A nanobody against this site on the Brachyspira small ribosomal subunit protein bS20 has to cover a helical surface where exposed hydrophobic side chains lie among lysines, arginines and a glutamate. The chemical problem is to bury the greasy parts while leaving the charges with either a partner or access to water.

Target: MPNIASASKRLRQNEVRNLYNRKIKSFLNTQKKKVIKAVDSNDKNLASEEFKKYASALDKAARKSVIHANRAAAKKSDMMKKINAMN

Starting nanobody: EVQLVESGGGVVQPGGSLRLSCAASGFAFSSNDMYWYRQAAGIERELIASIYDDGDIEYADSVKGRFTISRDNSENTMYLQMNSLRAEDTGLYYCVKLEIGPDPWDLEDATLHWGQGTLVTVSS

Predicted starting complex, target first:
Amino acid sequence: MPNIASASKRLRQNEVRNLYNRKIKSFLNTQKKKVIKAVDSNDKNLASEEFKKYASALDKAARKSVIHANRAAAKKSDMMKKINAMN
Amino acid sequence: EVQLVESGGGVVQPGGSLRLSCAASGFAFSSNDMYWYRQAAGIERELIASIYDDGDIEYADSVKGRFTISRDNSENTMYLQMNSLRAEDTGLYYCVKLEIGPDPWDLEDATLHWGQGTLVTVSS
Repeated sequence: MPNIASASKRLRQNEVRNLYNRKIKSFLNTQKKKVIKAVDSNDKNLASEEFKKYASALDKAARKSVIHANRAAAKKSDMMKKINAMN
Repeated sequence: EVQLVESGGGVVQPGGSLRLSCAASGFAFSSNDMYWYRQAAGIERELIASIYDDGDIEYADSVKGRFTISRDNSENTMYLQMNSLRAEDTGLYYCVKLEIGPDPWDLEDATLHWGQGTLVTVSS
């Protein structure tokens, strides 16, 4: 009986983890879009401000194993290059 | 108490349409992500559509282009418009809410709330 209850709990925890990961990834995409919008508007101060929020969220997602640390680092590097290319 | 009540299921022919509703209560509806799951007999539950609190929407590949999720925050109701229904769409359709605790980064406080399901039967 305890093993059956533990298996059911594990399946429910996996469903929670799946939706949680999807929510965090959606949040990261929204933060990315805010940086891109500021870059497209040629507003370097806003782009830098939004990038700090985006980078912090990427780092936290990596610490929570929602994304791999190498992917977080790559996404930060790609966005910093876009910001540094602004006039 | 969180309550999710699905309705709108029924029997339709292939190619037909149905609109499912999920009436929600017991929480701040507009501040919460909402989901549709479905389960065919003998198969694990499948996430088919998501609508996030910021308005972003995601669909499973199996339903893209045929199903539309929406929400009406003034009515505390989520909808699923299902068009071009196929036999493989037959199953129980569940409304689901992800509850996040005070720290949105703390997975241990997160839980799911499930409705009872509404049956959709697509008969050939």

Every structure and outcome here is computed, not measured, by predicting the complex and assessing its interface. Numbering runs sequentially along each chain, without an antibody scheme.

At the start, the binder's framework and CDR3 surround target Leu19, CDR2 lies near target Ser26 and Thr30, and CDR3 reaches across to target Ala57 and Ala61. Each mutant is compared with the working design, meaning the best so far.

D56S shortens a CDR2 aspartate that only grazes target Ser26, Thr30 and Lys33. Predicted binding is essentially unchanged, so Asp56 stays. The serine hydrogen-bonds to target Ser26, but such a bond may do little more than replace one to water.

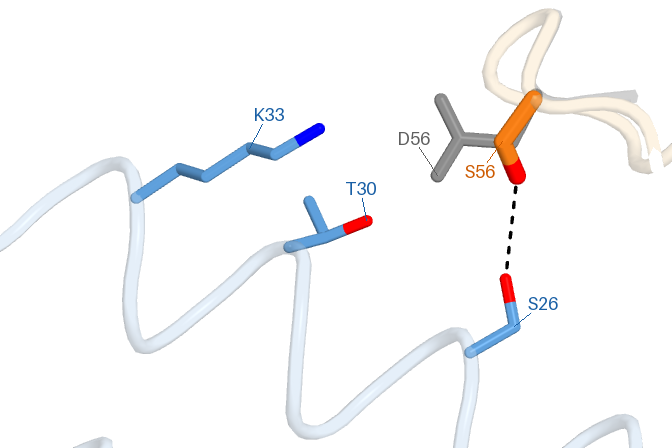
D56S beside target Ser26, Thr30 and Lys33, with the old side chain gray, the new one orange and target residues blue. The close-ups each come from a single predicted structure, whose polar contacts are dashed; some don't hold up in repeat predictions, and the text doesn't count them.

L98V alters a CDR3 leucine that rests against target Leu19 and Lys23. Predicted binding is sharply reduced, and the mutant has no reliable pose. Valine is shorter and branches closer to the backbone, so it probably cannot fill the same space.

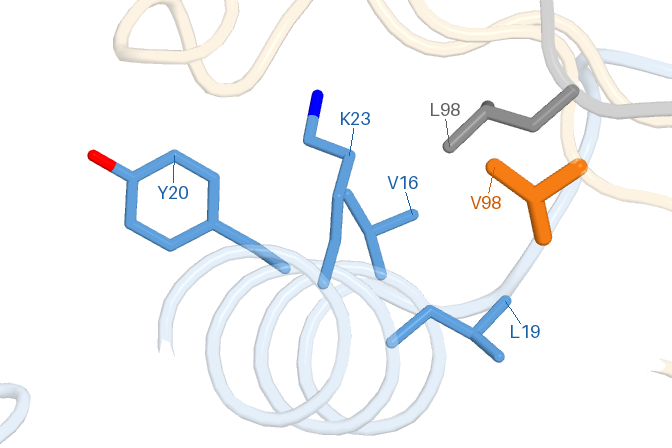
L98V with target Val16, Leu19, Tyr20 and Lys23.

In CDR1, Y35F removes the hydroxyl from a tyrosine lying against target Leu19. This reduces predicted binding and leaves the complex uncertain. Since the ring survives, the hydroxyl seems to matter, although the contacts do not show why.

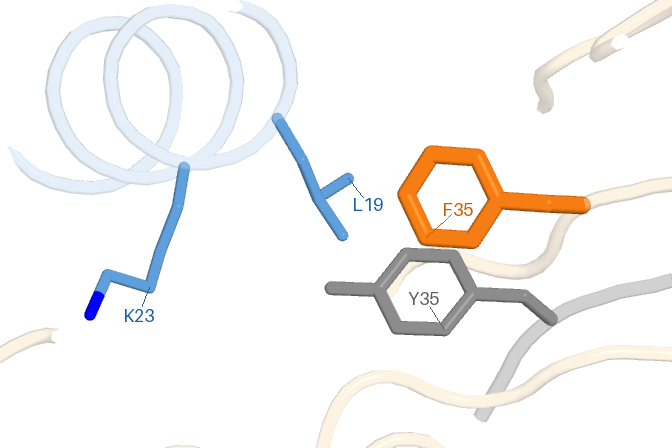
Y35F near target Leu19 and Lys23.

W105F shrinks the CDR3 tryptophan that sits among target Ile24, Phe27, Ala57, Lys60, Ala61 and Lys64, with its backbone hydrogen-bonded to Tyr20 and Lys64. The result is reduced predicted binding, with no dependable placement of the binder. A single ring is probably too small to span this patch between helices.

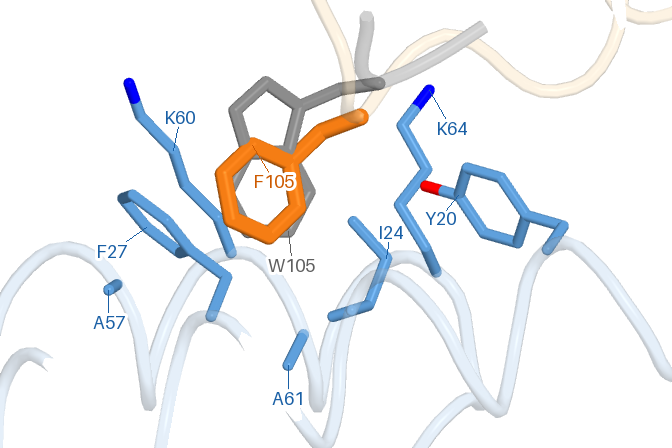
W105F among target Tyr20, Ile24, Phe27, Ala57, Lys60, Ala61 and Lys64.

Binder Asp33, in CDR1, touches target Lys23 and forms a salt bridge with it, and D33A removes its carboxylate. Predicted binding holds steady, and the aspartate is retained. Alanine hardly reaches the lysine, which suggests that the bridge earns about as much as it costs in lost hydration.

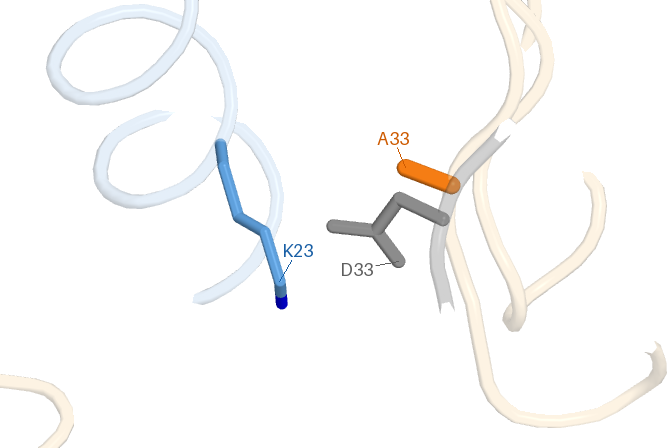
D33A next to target Lys23.

L98E puts an acid in place of the binder leucine that contacts target Leu19 and Lys23. A large reduction in predicted binding follows, and no trustworthy pose emerges. Glutamate could in principle pair with the lysine, but burying it beside Leu19 probably costs more. Taken with valine, this suggests a need for both reach and nonpolar character.

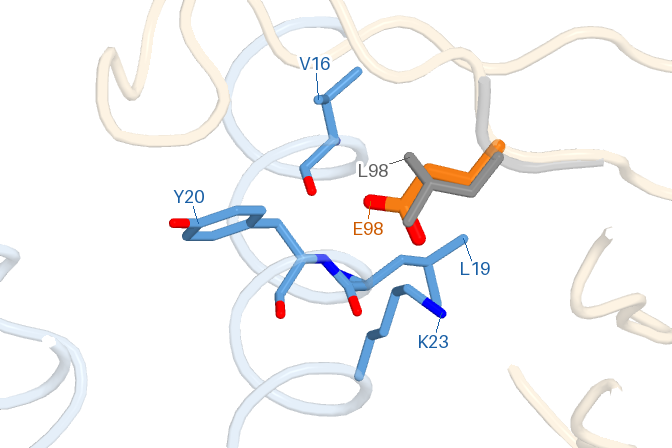
L98E laid onto the earlier design's pose, with target Val16, Leu19, Tyr20 and Lys23.

P102G replaces a CDR3 proline that has no persistent contact with the target. Predicted binding is reduced, and the binder cannot be placed with confidence. Proline restricts the backbone whereas glycine frees it, so the proline may help hold the loop in shape.

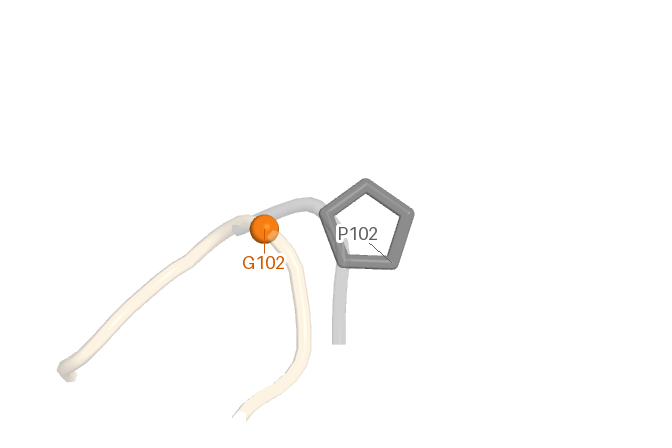
P102G laid onto the earlier design's pose, with no target residue close enough to draw.

D54N turns a CDR2 aspartate, hydrogen-bonded to target Thr30, into its neutral amide. Predicted binding improves, and this becomes the working design. Asn54 bonds to both Ser26 and Thr30 of the target, and binder Asp56 gains a bond to Ser26. Either the added bonds or the removal of a charge from an acidic loop could be responsible.

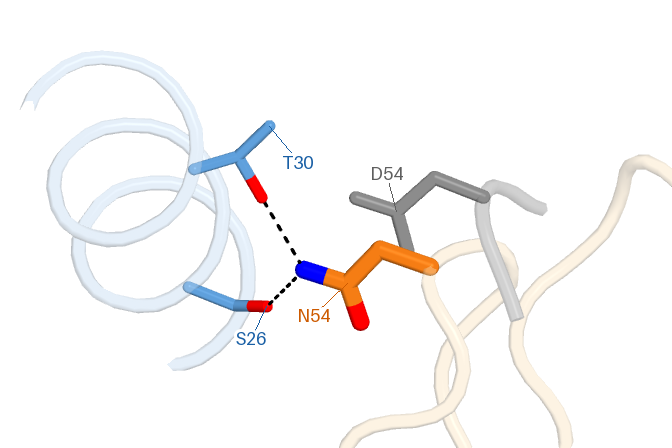
D54N with target Ser26 and Thr30.

D56Y swaps that neighboring aspartate, now bonded to target Ser26, for an aromatic ring. Predicted binding is reduced. The tyrosine lies along target Lys33 and hydrogen-bonds to it, but the Ser26 bond is gone. Since serine was tolerated earlier, bulk is a likelier problem than loss of charge.

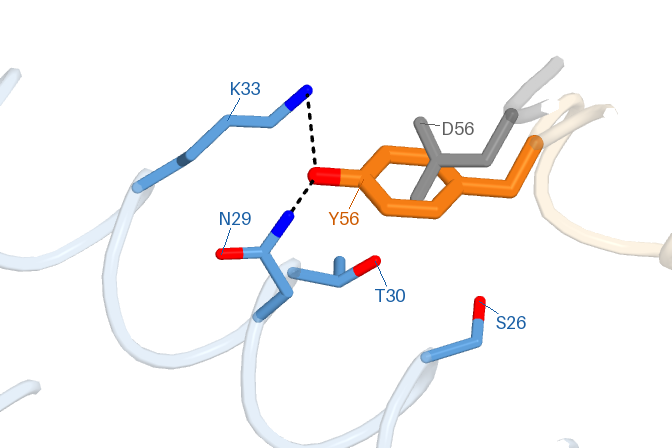
D56Y near target Ser26, Asn29, Thr30 and Lys33.

P104I changes a CDR3 proline that only brushes target Tyr20 and Ile24. With predicted binding improved, the mutation joins D54N in the working design. Ile104 nestles against target Lys23, Ile24 and Phe27, and its backbone hydrogen-bonds to Tyr20. Elsewhere, binder Asp56 gains a salt bridge to target Lys33, while binder Leu107 loses contact with target Val16. The gain plausibly comes from covering more hydrophobic surface, perhaps helped by the backbone NH that proline lacks.

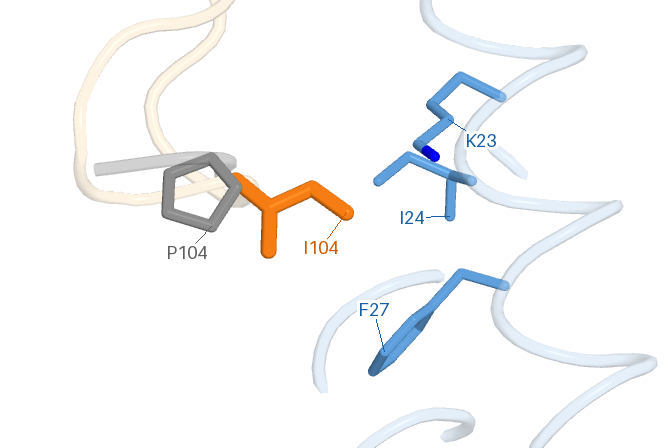
P104I with target Lys23, Ile24 and Phe27.

N54G removes the binder side chain that bonds to target Ser26 and Thr30. There is no appreciable change in predicted binding, so Asn54 remains. Glycine scarcely meets Thr30, while binder Asp56 picks up a hydrogen bond to target Asn29 and binder Leu98 gains contact with target Lys23. The asparagine's bonds appear dispensable, or at least replaceable.

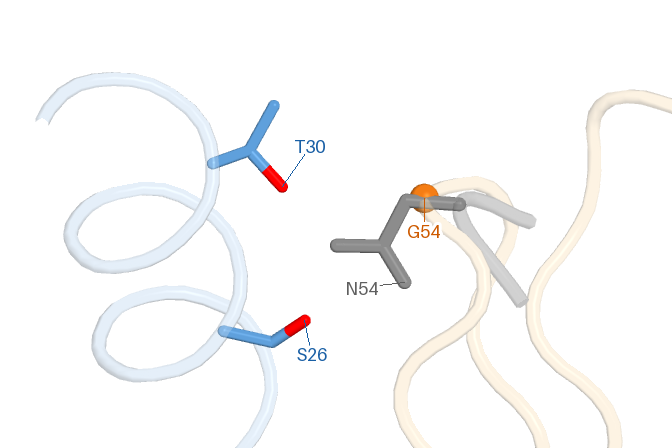
N54G beside target Ser26 and Thr30.

T111F places a large ring where a CDR3 threonine skims target Val16. Predicted binding stays about level, and the mutation is not kept. Phenylalanine makes the same glancing contact, so it probably buries little additional target surface.

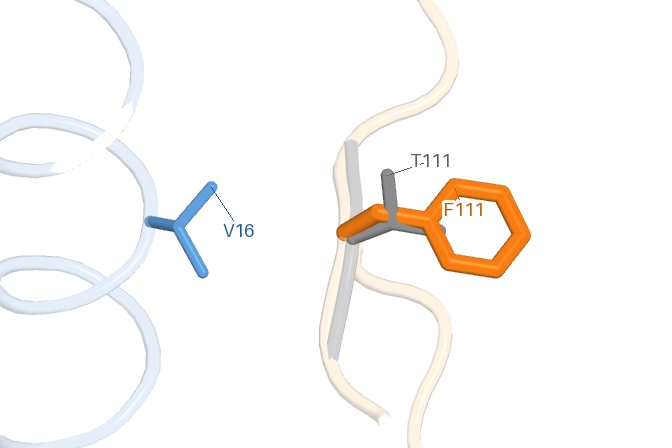
T111F near target Val16.

D109T replaces a CDR3 aspartate with no lasting target contact. It improves predicted binding and is carried forward. Thr109 has no steady partner on the target either, but binder Leu98 gains packing against target Lys23, and binder Ile100 shifts from target Lys23 to Tyr20. An indirect effect on loop shape or charge is possible, though the contacts do not settle it.

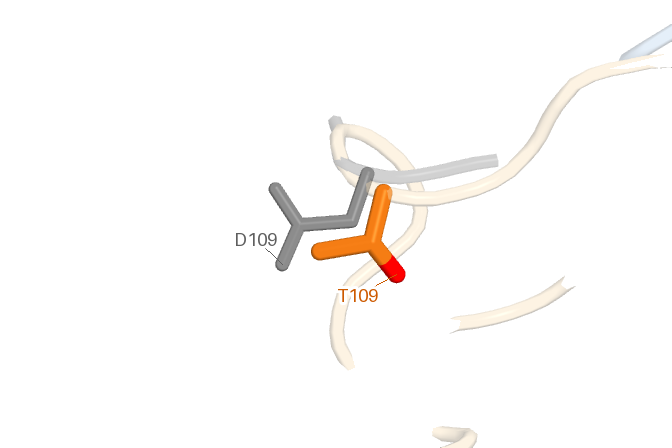
D109T, with no target residue close enough to draw.

I100Y enlarges the CDR3 isoleucine that now leans on target Tyr20. The mutant shows reduced predicted binding. Its tyrosine contacts target Lys23 instead, suggesting that the ring does not fit where the compact aliphatic side chain sits.

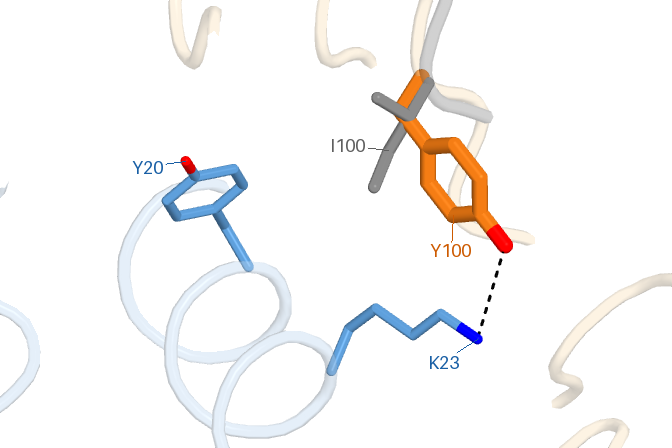
I100Y with target Tyr20 and Lys23.

N54Q lengthens the binder amide that hydrogen-bonds to target Thr30 and to both the backbone and side chain of Ser26. Predicted binding is effectively unchanged, and the working design keeps asparagine. Glutamine simply rests against Thr30, again implying that those bonds are not essential.

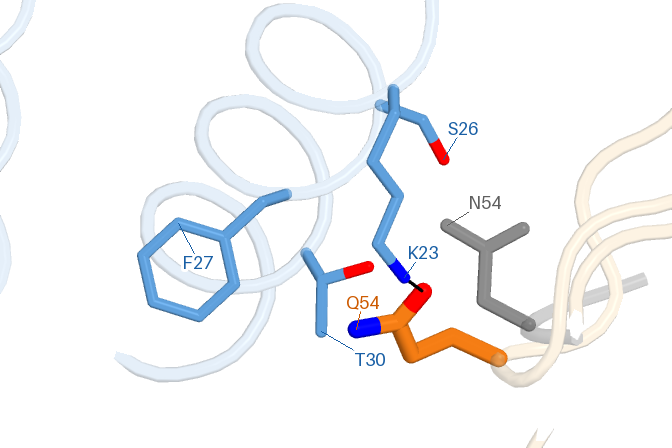
N54Q among target Lys23, Ser26, Phe27 and Thr30.

N54S trades the same asparagine, with its bonds to target Ser26 and Thr30, for a small hydroxyl side chain. This leaves predicted binding about the same, and Asn54 stays. Serine makes only faint contact with either residue. With glycine, glutamine and serine all matching asparagine, the benefit of D54N more likely comes from losing the negative charge beside binder Asp53 and Asp56.

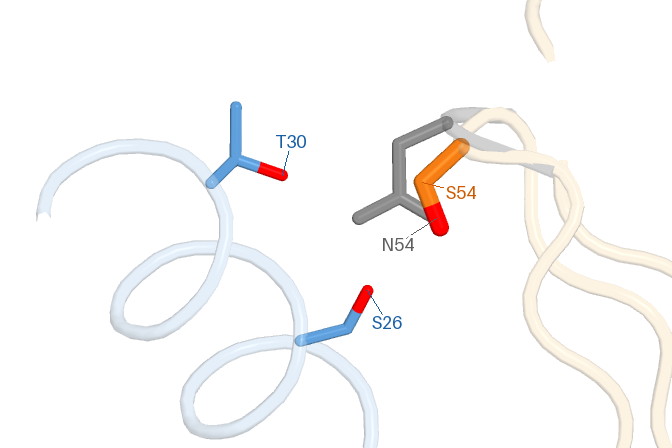
N54S next to target Ser26 and Thr30.

L112R introduces a positive charge at a CDR3 leucine that packs against target Glu15, Val16 and Leu19. Predicted binding is greatly reduced. Arginine keeps those contacts and forms a salt bridge with Glu15, but binder Arg45 loses its own bridge to that glutamate, and binder Tyr37 and Leu47 lose their hold on target Leu19. The new arginine seems to compete with Arg45 and push the framework away.

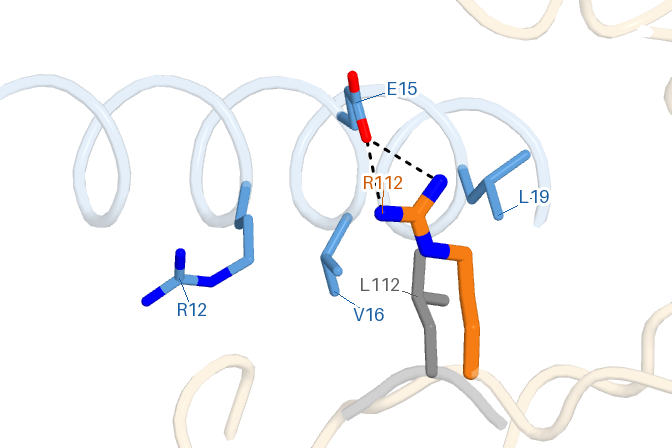
L112R with target Arg12, Glu15, Val16 and Leu19.

The best design of the series is D54N/P104I/D109T. Its predicted binding is greatly improved over the start, and its interface is modelled with confidence.

Final nanobody: EVQLVESGGGVVQPGGSLRLSCAASGFAFSSNDMYWYRQAAGIERELIASIYDNGDIEYADSVKGRFTISRDNSENTMYLQMNSLRAEDTGLYYCVKLEIGPDIWDLETATLHWGQGTLVTVSS

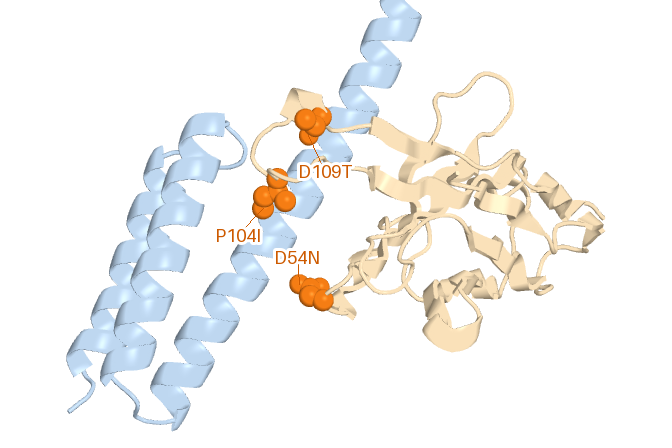
The final complex, with the target pale blue, the binder pale orange and the side chains changed by D54N/P104I/D109T as orange spheres.

The predictions favor a binder that covers two hydrophobic areas closely. Target Leu19 is enclosed by binder Tyr35, Tyr37, Leu47, Leu98 and Leu112, with leucine preferred at 98 and 112 and tyrosine over phenylalanine at 35. The area around target Tyr20, Ile24 and Phe27 suits a broad tryptophan at binder position 105 and aliphatic isoleucines at 100 and 104. Behind these contacts, CDR3 does better with Pro102 and Thr109, possibly through loop shape.

Around the edges, binder Arg45 pairs with target Glu15, Glu58 with target Arg22, Asp33 and Asp53 with target Lys23, and Asp56 with target Lys33, although the Asp33 bridge appears optional. Binder position 54 favors an uncharged residue, with little preference among those tried. The things to avoid are charges in the Leu19 cluster, smaller side chains at 98 or 105, tyrosine at 56 or 100, and glycine at 102. Basic as this target is, the predictions favor neutral residues over aspartate at both 54 and 109.